# A nanobody against an EthD family reductase

The target was an EthD family reductase from Bacteroidota, or possibly one domain of it.

Target sequence: MIKVTILYPNGEGKTFDMDYYATKHIPMVKRLFGDDMKGATIDKGVAGGAPGAPVPYLAIGTLYFENIAAFQNGMKTYAQEIRADIPKFTNITPVVQISEVVE

The binder was a nanobody of 120 residues, numbered here sequentially along the chain rather than by an antibody scheme.

Starting sequence: EVQLVESGGGLVQAGGSLRLSCAASGFTLSGIVVTWYRQAPGKEREWVAAISGSGRTYYADSVKGRFTISRDNSKNTVYLQMNSLKPEDTAVYYCNVKLFPEWFEGTDYWGQGTQVTVSS

Folding the sequences together gives this model.
Amino acid sequence: MIKVTILYPNGEGKTFDMDYYATKHIPMVKRLFGDDMKGATIDKGVAGGAPGAPVPYLAIGTLYFENIAAFQNGMKTYAQEIRADIPKFTNITPVVQISEVVE
Amino acid sequence: EVQLVESGGGLVQAGGSLRLSCAASGFTLSGIVVTWYRQAPGKEREWVAAISGSGRTYYADSVKGRFTISRDNSKNTVYLQMNSLKPEDTAVYYCNVKLFPEWFEGTDYWGQGTQVTVSS
């Protein structure tokens, strides 16, 4: 199981439209990947790890794939359309990590 | 060929008003986040305001209540209405969009800016 984590860092002037992300962007990504995507979660930042600390990320998206090939092959075809949608909901450059789910 | 052009700057007395425009060519501003920044001489570029694709607006504390950002999709243009101007608002004002032409590395596109000078 492969996990793709998309983190949207907090910062001055950084904006994130959660309604668009949850109702338009992620559904589009699910539709593009189809059965190759095994699941997705969407997280809204609530707090940092220390008292009074700002949240480090305004939002986190998580995508699940059976293997890295399912992700990489889909990206070869759909990356342009996915990237073109990002400016519609944020001015944040995401941090993206691909991880193996250990359990 | 993404291009942004700011206009509407000028010299104005303290307490006055100006309306800045950010017009786009080579792409459509409709539905995307547009951000205004400013830079005074010898200072770092400072965030001012943003408007989301859905029309939500965001303001820096220093301009809140005095500036209003708005969008006119029919003219492919975003506006910054600046009221109750202060000498501290003197700066070059830039509009910005962040697009993702390659990978997930965002690319910032800036206009050349429009000068706002507020005299006391």
């Amino acid at each position: 199981m492969i996990k793709v984590t998309i983190l949207y860092p907090n910062g001055e002037g950084k904006t994130f439209d959660m309604d668009y992300y949850a109702t338009k962007h992620i559904p589009m990504v699910k539709r593009l990947f189809g059965d190759d995507m095994k699941g997705a979660t969407i997280d809204k930042g609530v707090a940092g790890g220390a008292p009074g600390a700002p949240v480090p990320y305004l939002a986190i998206g998580t995508l699940y794939f059976e293997n890295i090939a399912a992700f990489q092959n889909g990206m070869k075809t759909y990356a342009q359309e996915i990237r073109a949608d990002i400016p519609k909901f944020t001015n944040i450059t995401p941090v993206v990590q691909i991880s193996e789910v250990v359990e | 060929e993404v291009q942004l052009v700011e206009s509407g700057g000028g010299l104005v007395q303290a307490g006055g008003s100006l309306r800045l425009s950010c017009a786009a060519s080579g792409f459509t501003l409709s539905g995307i986040v547009v951000t205004w920044y400013r830079q005074a001489p010898g200072k770092e570029r400072e965030w001012v305001a943003a408007i989301s694709g859905s029309g939500r607006t965001y303001y820096a504390d220093s301009v809140k209540g005095r500036f209003t950002i708005s969008r006119d999709n029919s003219k492919n243009t975003v506006y910054l209405q600046m009221n109750s101007l202060k000498p501290e608002d003197t700066a070059v004002y830039y509009c910005n969009v962040k697009l993702f032409p390659e990978w997930f590395e965002g690319t910032d596109y800036w206009g050349q800016g429009t000068q706002v000078t507020v005299s006391s």

The site combined a helical surface, including target Met75, Arg83, Ile86 and Pro87, with loops running from Gly11 to Asp17 and from Thr90 to Pro94. The nanobody's CDR3 lay against the helical surface and the later loop, CDR1 met Pro87 and Asn91, and CDR2 and the framework faced the earlier loop. All structures and effects on binding were predicted by computer, not measured. Each step made replacements in the incumbent, the best design up to that point, and was compared with it.

1. K98W and F100Y altered CDR3. Binder Lys98 had rested on target Asn91 and Ile92, near the like charge of Lys14, while binder Phe100 lay against Arg83, Ile86, Pro87, Thr93 and Pro94 and hydrogen-bonded to Arg83 through its backbone. The pair was computed to be strongly unfavorable and was dropped. The nanobody could no longer be placed reliably on the target. Added bulk at closely fitted positions may have been responsible, but the two effects could not be separated.

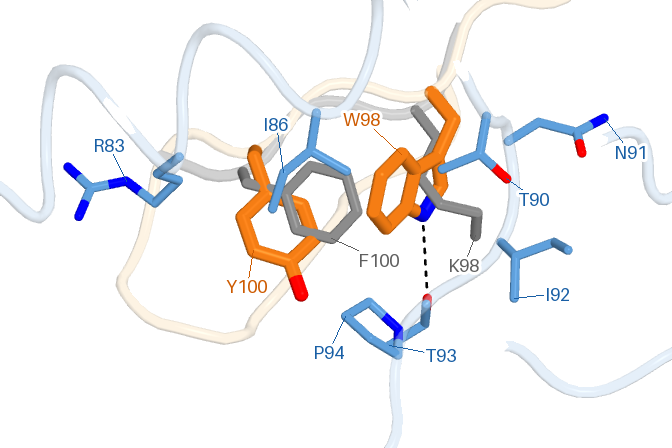
Replacements K98W and F100Y near target Arg83, Ile86, Asn91 and Ile92, with old side chains in gray, new ones in orange and target residues in blue. Throughout, dashed lines are the polar contacts of just the one model drawn; the description keeps to bonds found in a majority of the models.

2. E102W and F104Y, also in CDR3, changed a glutamate that only grazed target Arg83 and a phenylalanine that lay on Met75, Arg83, Ile86 and Val96. The variant scored below the incumbent and was set aside. Binder Trp102 remained peripheral, and Tyr104 shifted onto target Ile86, Pro94 and Val96, away from Met75 and Arg83. That shift may have been costly, although either replacement could have caused it.

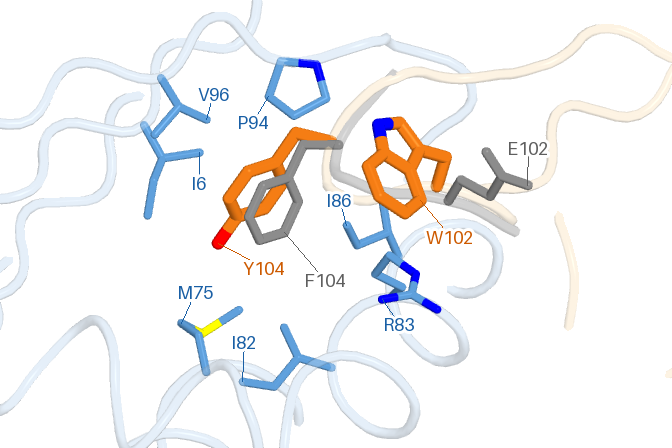
E102W and F104Y, shown with target Met75, Arg83, Ile86, Pro94 and Val96.

3. K98Y exchanged the binder lysine beside target Asn91, Ile92 and Lys14 for an uncharged ring. It scored far below the incumbent, so the lysine stayed. Tyr98 kept the packing and added a hydrogen bond to target Thr93, and binder Trp103 gained contact with Arg83. These contacts did not explain the loss; possibly a rigid ring suited this position less well than a slender, flexible chain.

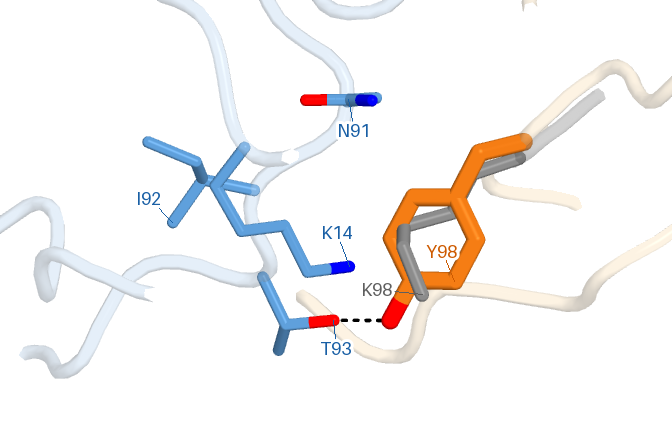
K98Y beside target Lys14, Asn91, Ile92 and Thr93.

4. W103S and F104Y changed neighbors in CDR3. Binder Trp103 had made a backbone hydrogen bond to target Arg83, and Phe104 had covered the patch around Met75 and Ile86. The combination was computed to be favorable and became the incumbent. Ser103 scarcely reached Arg83, Tyr104 lay on Met75, Arg83 and Ile86, and the backbone of binder Glu105 gained a hydrogen bond to target Thr93. Removing the large indole may have let the loop settle differently. Since Tyr104 had also appeared in step 2, its value seemed to depend on its neighbors.

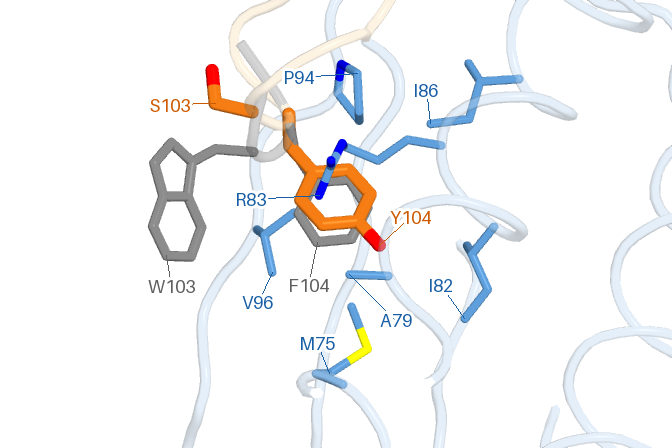
W103S and F104Y with target Met75, Ile82, Arg83 and Ile86.

5. S103N enlarged the new binder serine, which had only marginal contact with target Arg83. The computed effect was neutral, and serine was retained. Asn103 was equally peripheral, although binder Lys98 lost its contact with target Ile92. Either small polar residue appeared acceptable here.

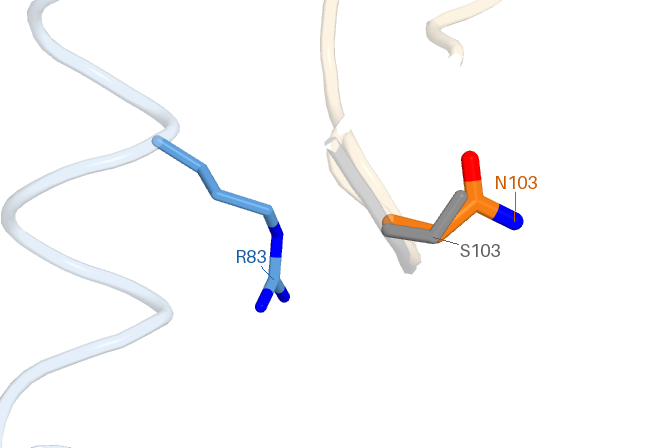
S103N next to target Arg83.

6. S52K in CDR2 replaced a serine at the fringe of target Asp17, and F100N replaced the CDR3 ring that spanned Arg83 to Pro94. Together they scored far below the incumbent and were discarded. Binder Lys52 reached target Thr15 and hydrogen-bonded to the Phe16 backbone. Asn100 kept its contacts with Arg83, Ile86 and Pro87 but gave up Thr93 and Pro94, while binder Glu105 came to rest on Thr93. Loss of the ring's nonpolar surface was a plausible cause, though the lysine may have contributed.

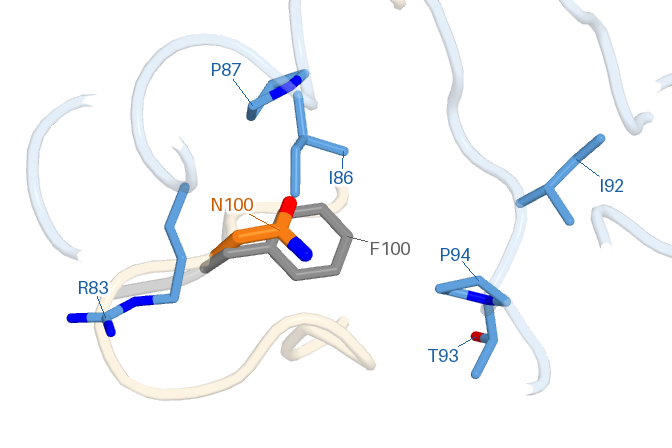
F100N among target Arg83, Ile86, Pro87, Thr93 and Pro94.

7. E105D shortened a CDR3 residue whose backbone hydrogen-bonded to target Thr93. The variant scored level with the incumbent, which remained in place. Binder Asp105 made the same bond, as might be expected of an interaction that did not use the side chain.

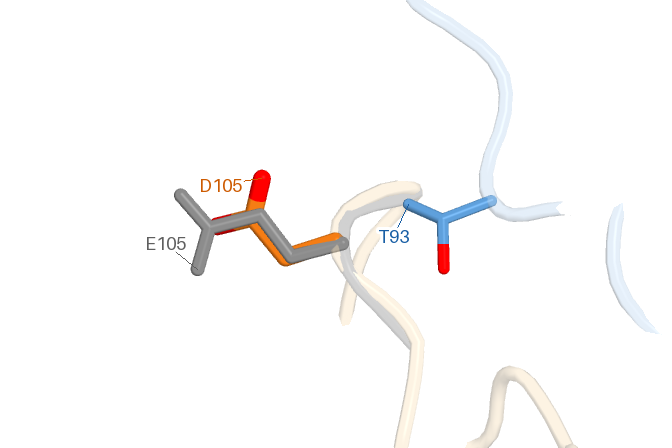
E105D beside target Thr93.

8. G31D changed a CDR1 glycine that skirted target Pro87 and Lys88, and P101Y changed a CDR3 proline whose backbone bonded to Arg83. No appreciable difference was computed, and neither was kept. Binder Asp31 leaned on Lys88 and Tyr101 preserved the backbone bond. Elsewhere, binder Thr35 lost its hydrogen bond to target Asn91 and Lys98 left Ile92, so gains and losses may have canceled.

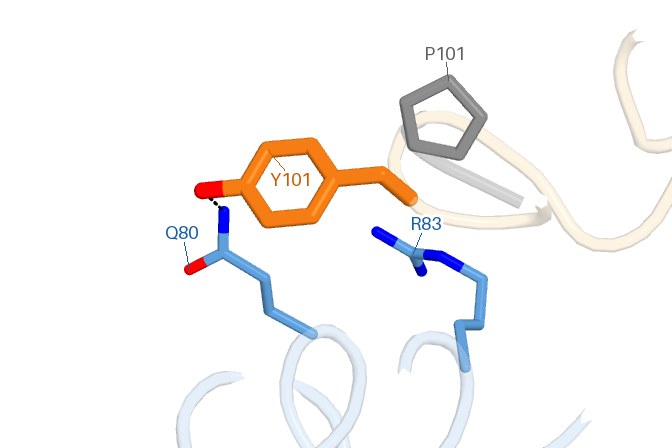
P101Y with target Gln80 and Arg83.

9. V33I and Y58W enlarged residues in CDR1 and CDR2. Binder Val33 had touched target Thr90 and Asn91 and shared a main-chain hydrogen bond with Pro87; Tyr58 had rested on Thr15. This design scored about even with the incumbent and was not adopted. Ile33 kept the bond and traded Asn91 for Phe89, while Trp58 stayed on Thr15. Binder Ser54 lost a hydrogen bond to target Asp17, and Lys98 lost Ile92. Both replacements preserved chemical character, which probably explained their tolerance.

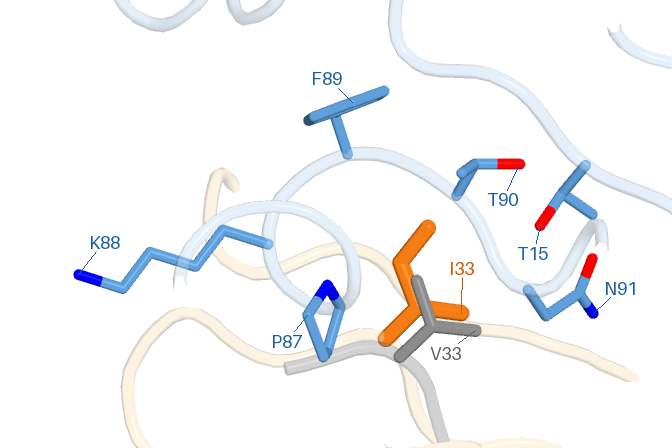
V33I with target Thr15, Pro87, Phe89, Thr90 and Asn91.

10. S52Y and F100Y placed tyrosines at the binder serine bordering target Asp17 and at the phenylalanine lying across Ile86, Pro87 and Thr93. The pair was computed to be unfavorable, leaving the incumbent unchanged. Tyr52 hydrogen-bonded to target Thr15 and Phe16 and touched Asp17 and Phe89. Tyr100 bonded to the Ile92 backbone but left Thr93. Meanwhile binder Thr35 and Lys98 lost their hold on Asn91, and Ser54 its bond to Asp17. The new contacts apparently came at the expense of established ones.

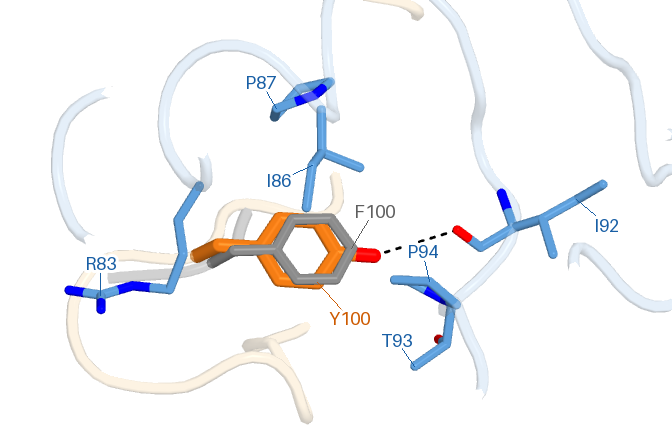
F100Y near target Arg83, Ile86, Pro87, Ile92, Thr93 and Pro94.

11. T35K replaced the CDR1 threonine that hydrogen-bonded to target Asn91, and E102D shortened the CDR3 glutamate at the edge of Arg83. The result fell far below the incumbent and was rejected. Binder Lys35 touched Asn91 without the bond, and Asp102 remained marginal. Binder Tyr104 gained target Pro94, while Lys98 lost Ile92. Because that bond had been lost in step 8 without a net penalty, crowding by the long, charged lysine seemed a likelier cause, though it was not tested alone.

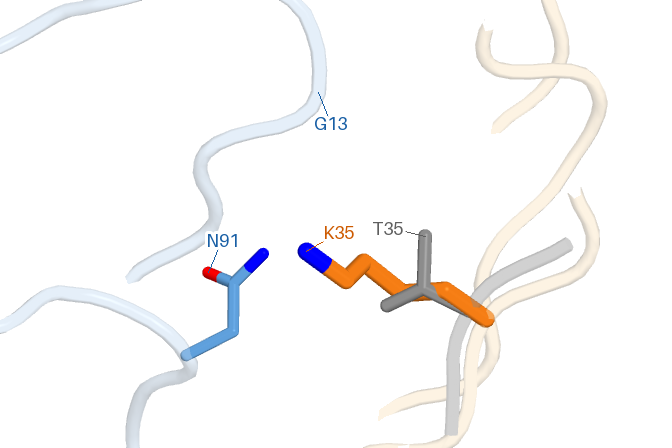
T35K with target Gly13 and Asn91.

12. A50P changed a CDR2 alanine that only brushed target Thr15. The variant scored above the incumbent and succeeded it. Binder Pro50 itself made only light contact with Gly13, Thr15 and Asn91, but its surroundings rearranged. Binder Val33 gained Thr15, Tyr58 moved from Thr15 to Gly13 and hydrogen-bonded to its backbone, and Ser54 released Asp17. Proline restricts the main chain, and it probably acted by seating its neighbors better against the target loop.

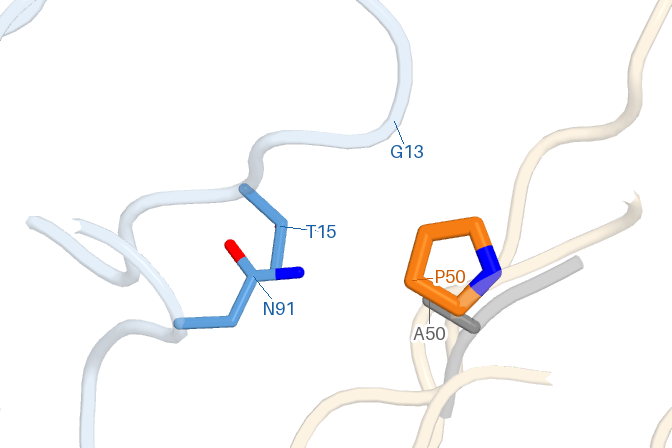
A50P facing target Gly13, Thr15 and Asn91.

13. V33R and Y58F altered those same neighbors. Binder Val33 had sat among target Thr15, Thr90 and Asn91 with its backbone bonded to Pro87, and Tyr58 had lain on Gly13 and Lys14, hydrogen-bonding to their backbone. The computed effect was strongly unfavorable, and both were abandoned. No dependable binding arrangement emerged. Arginine may have been too long and charged for a place that accepted valine or isoleucine, and phenylalanine lacked the hydroxyl for bonding to the loop. Either could have mattered.

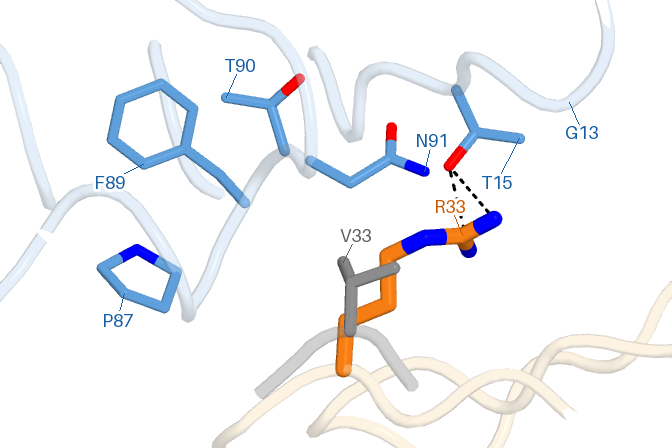
V33R with target Thr15, Pro87, Thr90 and Asn91.

14. E102Y and Y104P changed the CDR3 glutamate bordering target Arg83 and the tyrosine that covered Met75, Ile82, Arg83 and Ile86. This variant scored far below the incumbent and went no further. Binder Tyr102 added no substantial contact, and Pro104 only skimmed Arg83, Thr93 and Pro94. Uncovering the largely nonpolar helical patch was a likely cause, perhaps compounded by a distorted loop.

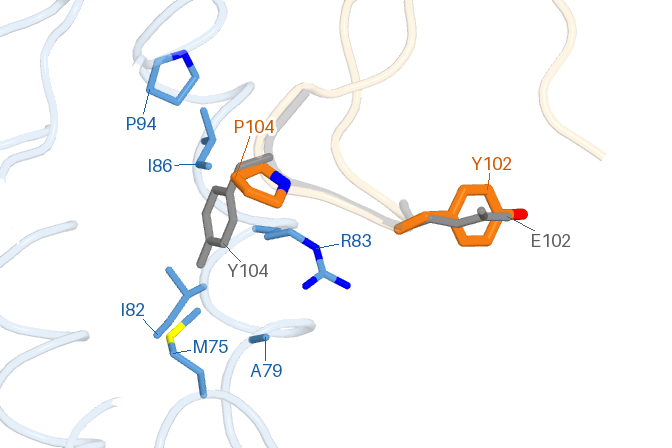
E102Y and Y104P with target Met75, Ile82, Arg83, Ile86 and Pro94.

15. S54T added a methyl group to a CDR2 serine that now lay at the margin of target Asp17. Predicted binding was essentially unchanged, and serine stayed. Binder Thr54 was just as loosely engaged, consistent with a position on the rim of the interface.

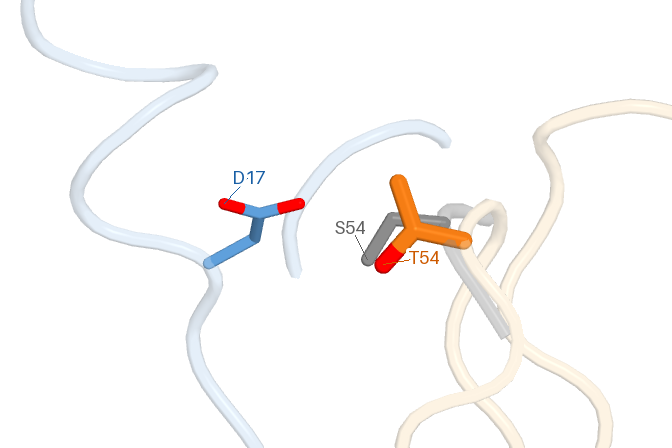
S54T near target Asp17.

16. S54D put a negative charge at that same position near target Asp17, while E105N removed one from the CDR3 residue whose backbone bonded to Thr93. The pair scored on a par with the incumbent and was not carried forward. Binder Asp54 approached the like charge of Asp17, and Asn105 lost the bond, but binder Arg56 formed a salt bridge with Asp17. That bridge may have offset the losses.

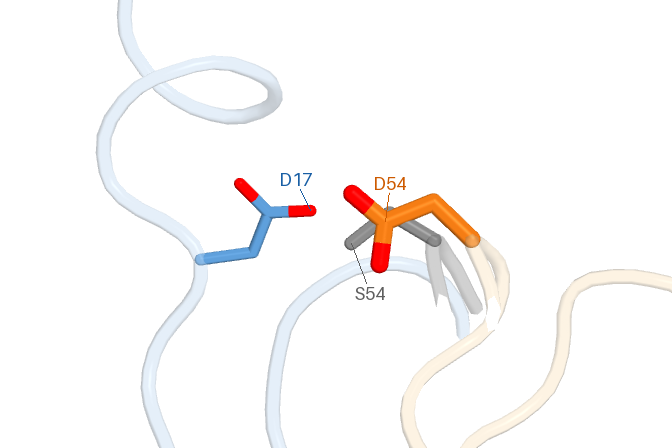
S54D beside target Asp17.

17. S52D and G53K introduced opposite charges in CDR2, where the serine had no persistent target contact and the glycine barely reached target Lys88. The combination was computed to be favorable and became the incumbent. Binder Lys53 lay against target Tyr20 and Lys88, while Asp52 sat near the like charge of Asp17. The lysine's hydrocarbon stem may have supplied useful packing, and the adjacent charges may have balanced each other, but neither replacement was examined separately.

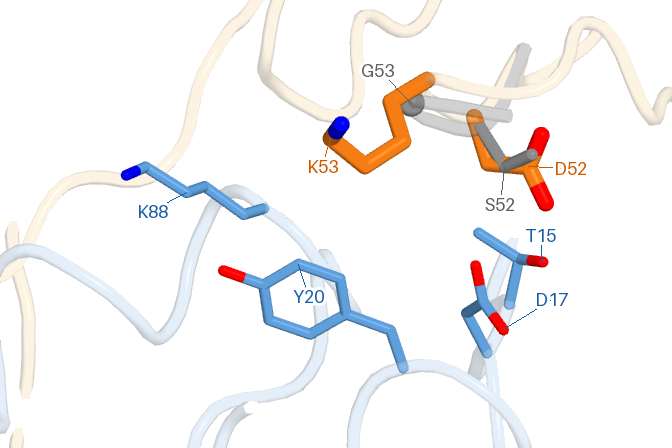
S52D and G53K with target Thr15, Asp17, Tyr20 and Lys88.

The best design overall was that of step 17, carrying A50P, S52D, G53K, W103S and F104Y. It scored far above the starting nanobody, and its interface was predicted with confidence.

Final sequence: EVQLVESGGGLVQAGGSLRLSCAASGFTLSGIVVTWYRQAPGKEREWVAPIDKSGRTYYADSVKGRFTISRDNSKNTVYLQMNSLKPEDTAVYYCNVKLFPESYEGTDYWGQGTQVTVSS

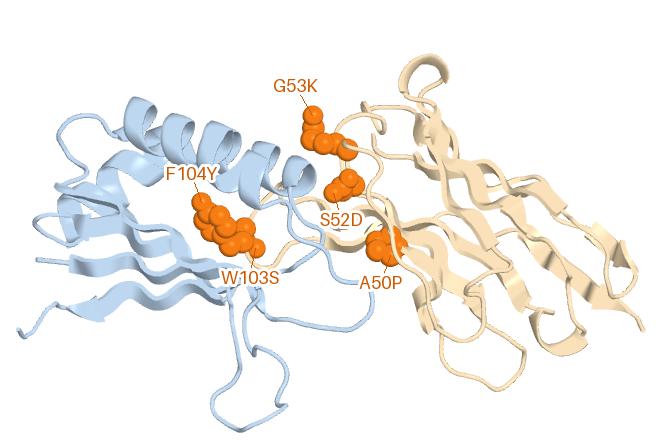
The final complex, with the target in pale blue, the binder in pale orange and side chains that differ from the start as orange spheres.

The predictions favored an aromatic CDR3 on the target's helical surface: binder Phe100 across target Arg83, Ile86, Pro87, Thr93 and Pro94, and Tyr104 on Met75, Arg83 and Ile86, with a small polar residue at 103. Backbone hydrogen bonds to target Arg83, Pro87 and Thr93 accompanied this packing. Around target Asn91, they favored a compact aliphatic residue at binder position 33, threonine at 35 and lysine at 98. Toward target Gly13 to Thr15, they favored binder Pro50 and a hydrogen-bonding Tyr58, with the Asp52 and Lys53 pair extending the interface to Tyr20 and Lys88. Binder positions 54 and 105 tolerated conservative changes.

The clearest thing to avoid was an aromatic ring at binder position 98. Long positive side chains at 33 or 35, departures from phenylalanine at 100, proline at 104 and large rings at 102 were also disfavored, although only in paired replacements. Additional hydrogen bonds alone did not ensure better predicted binding.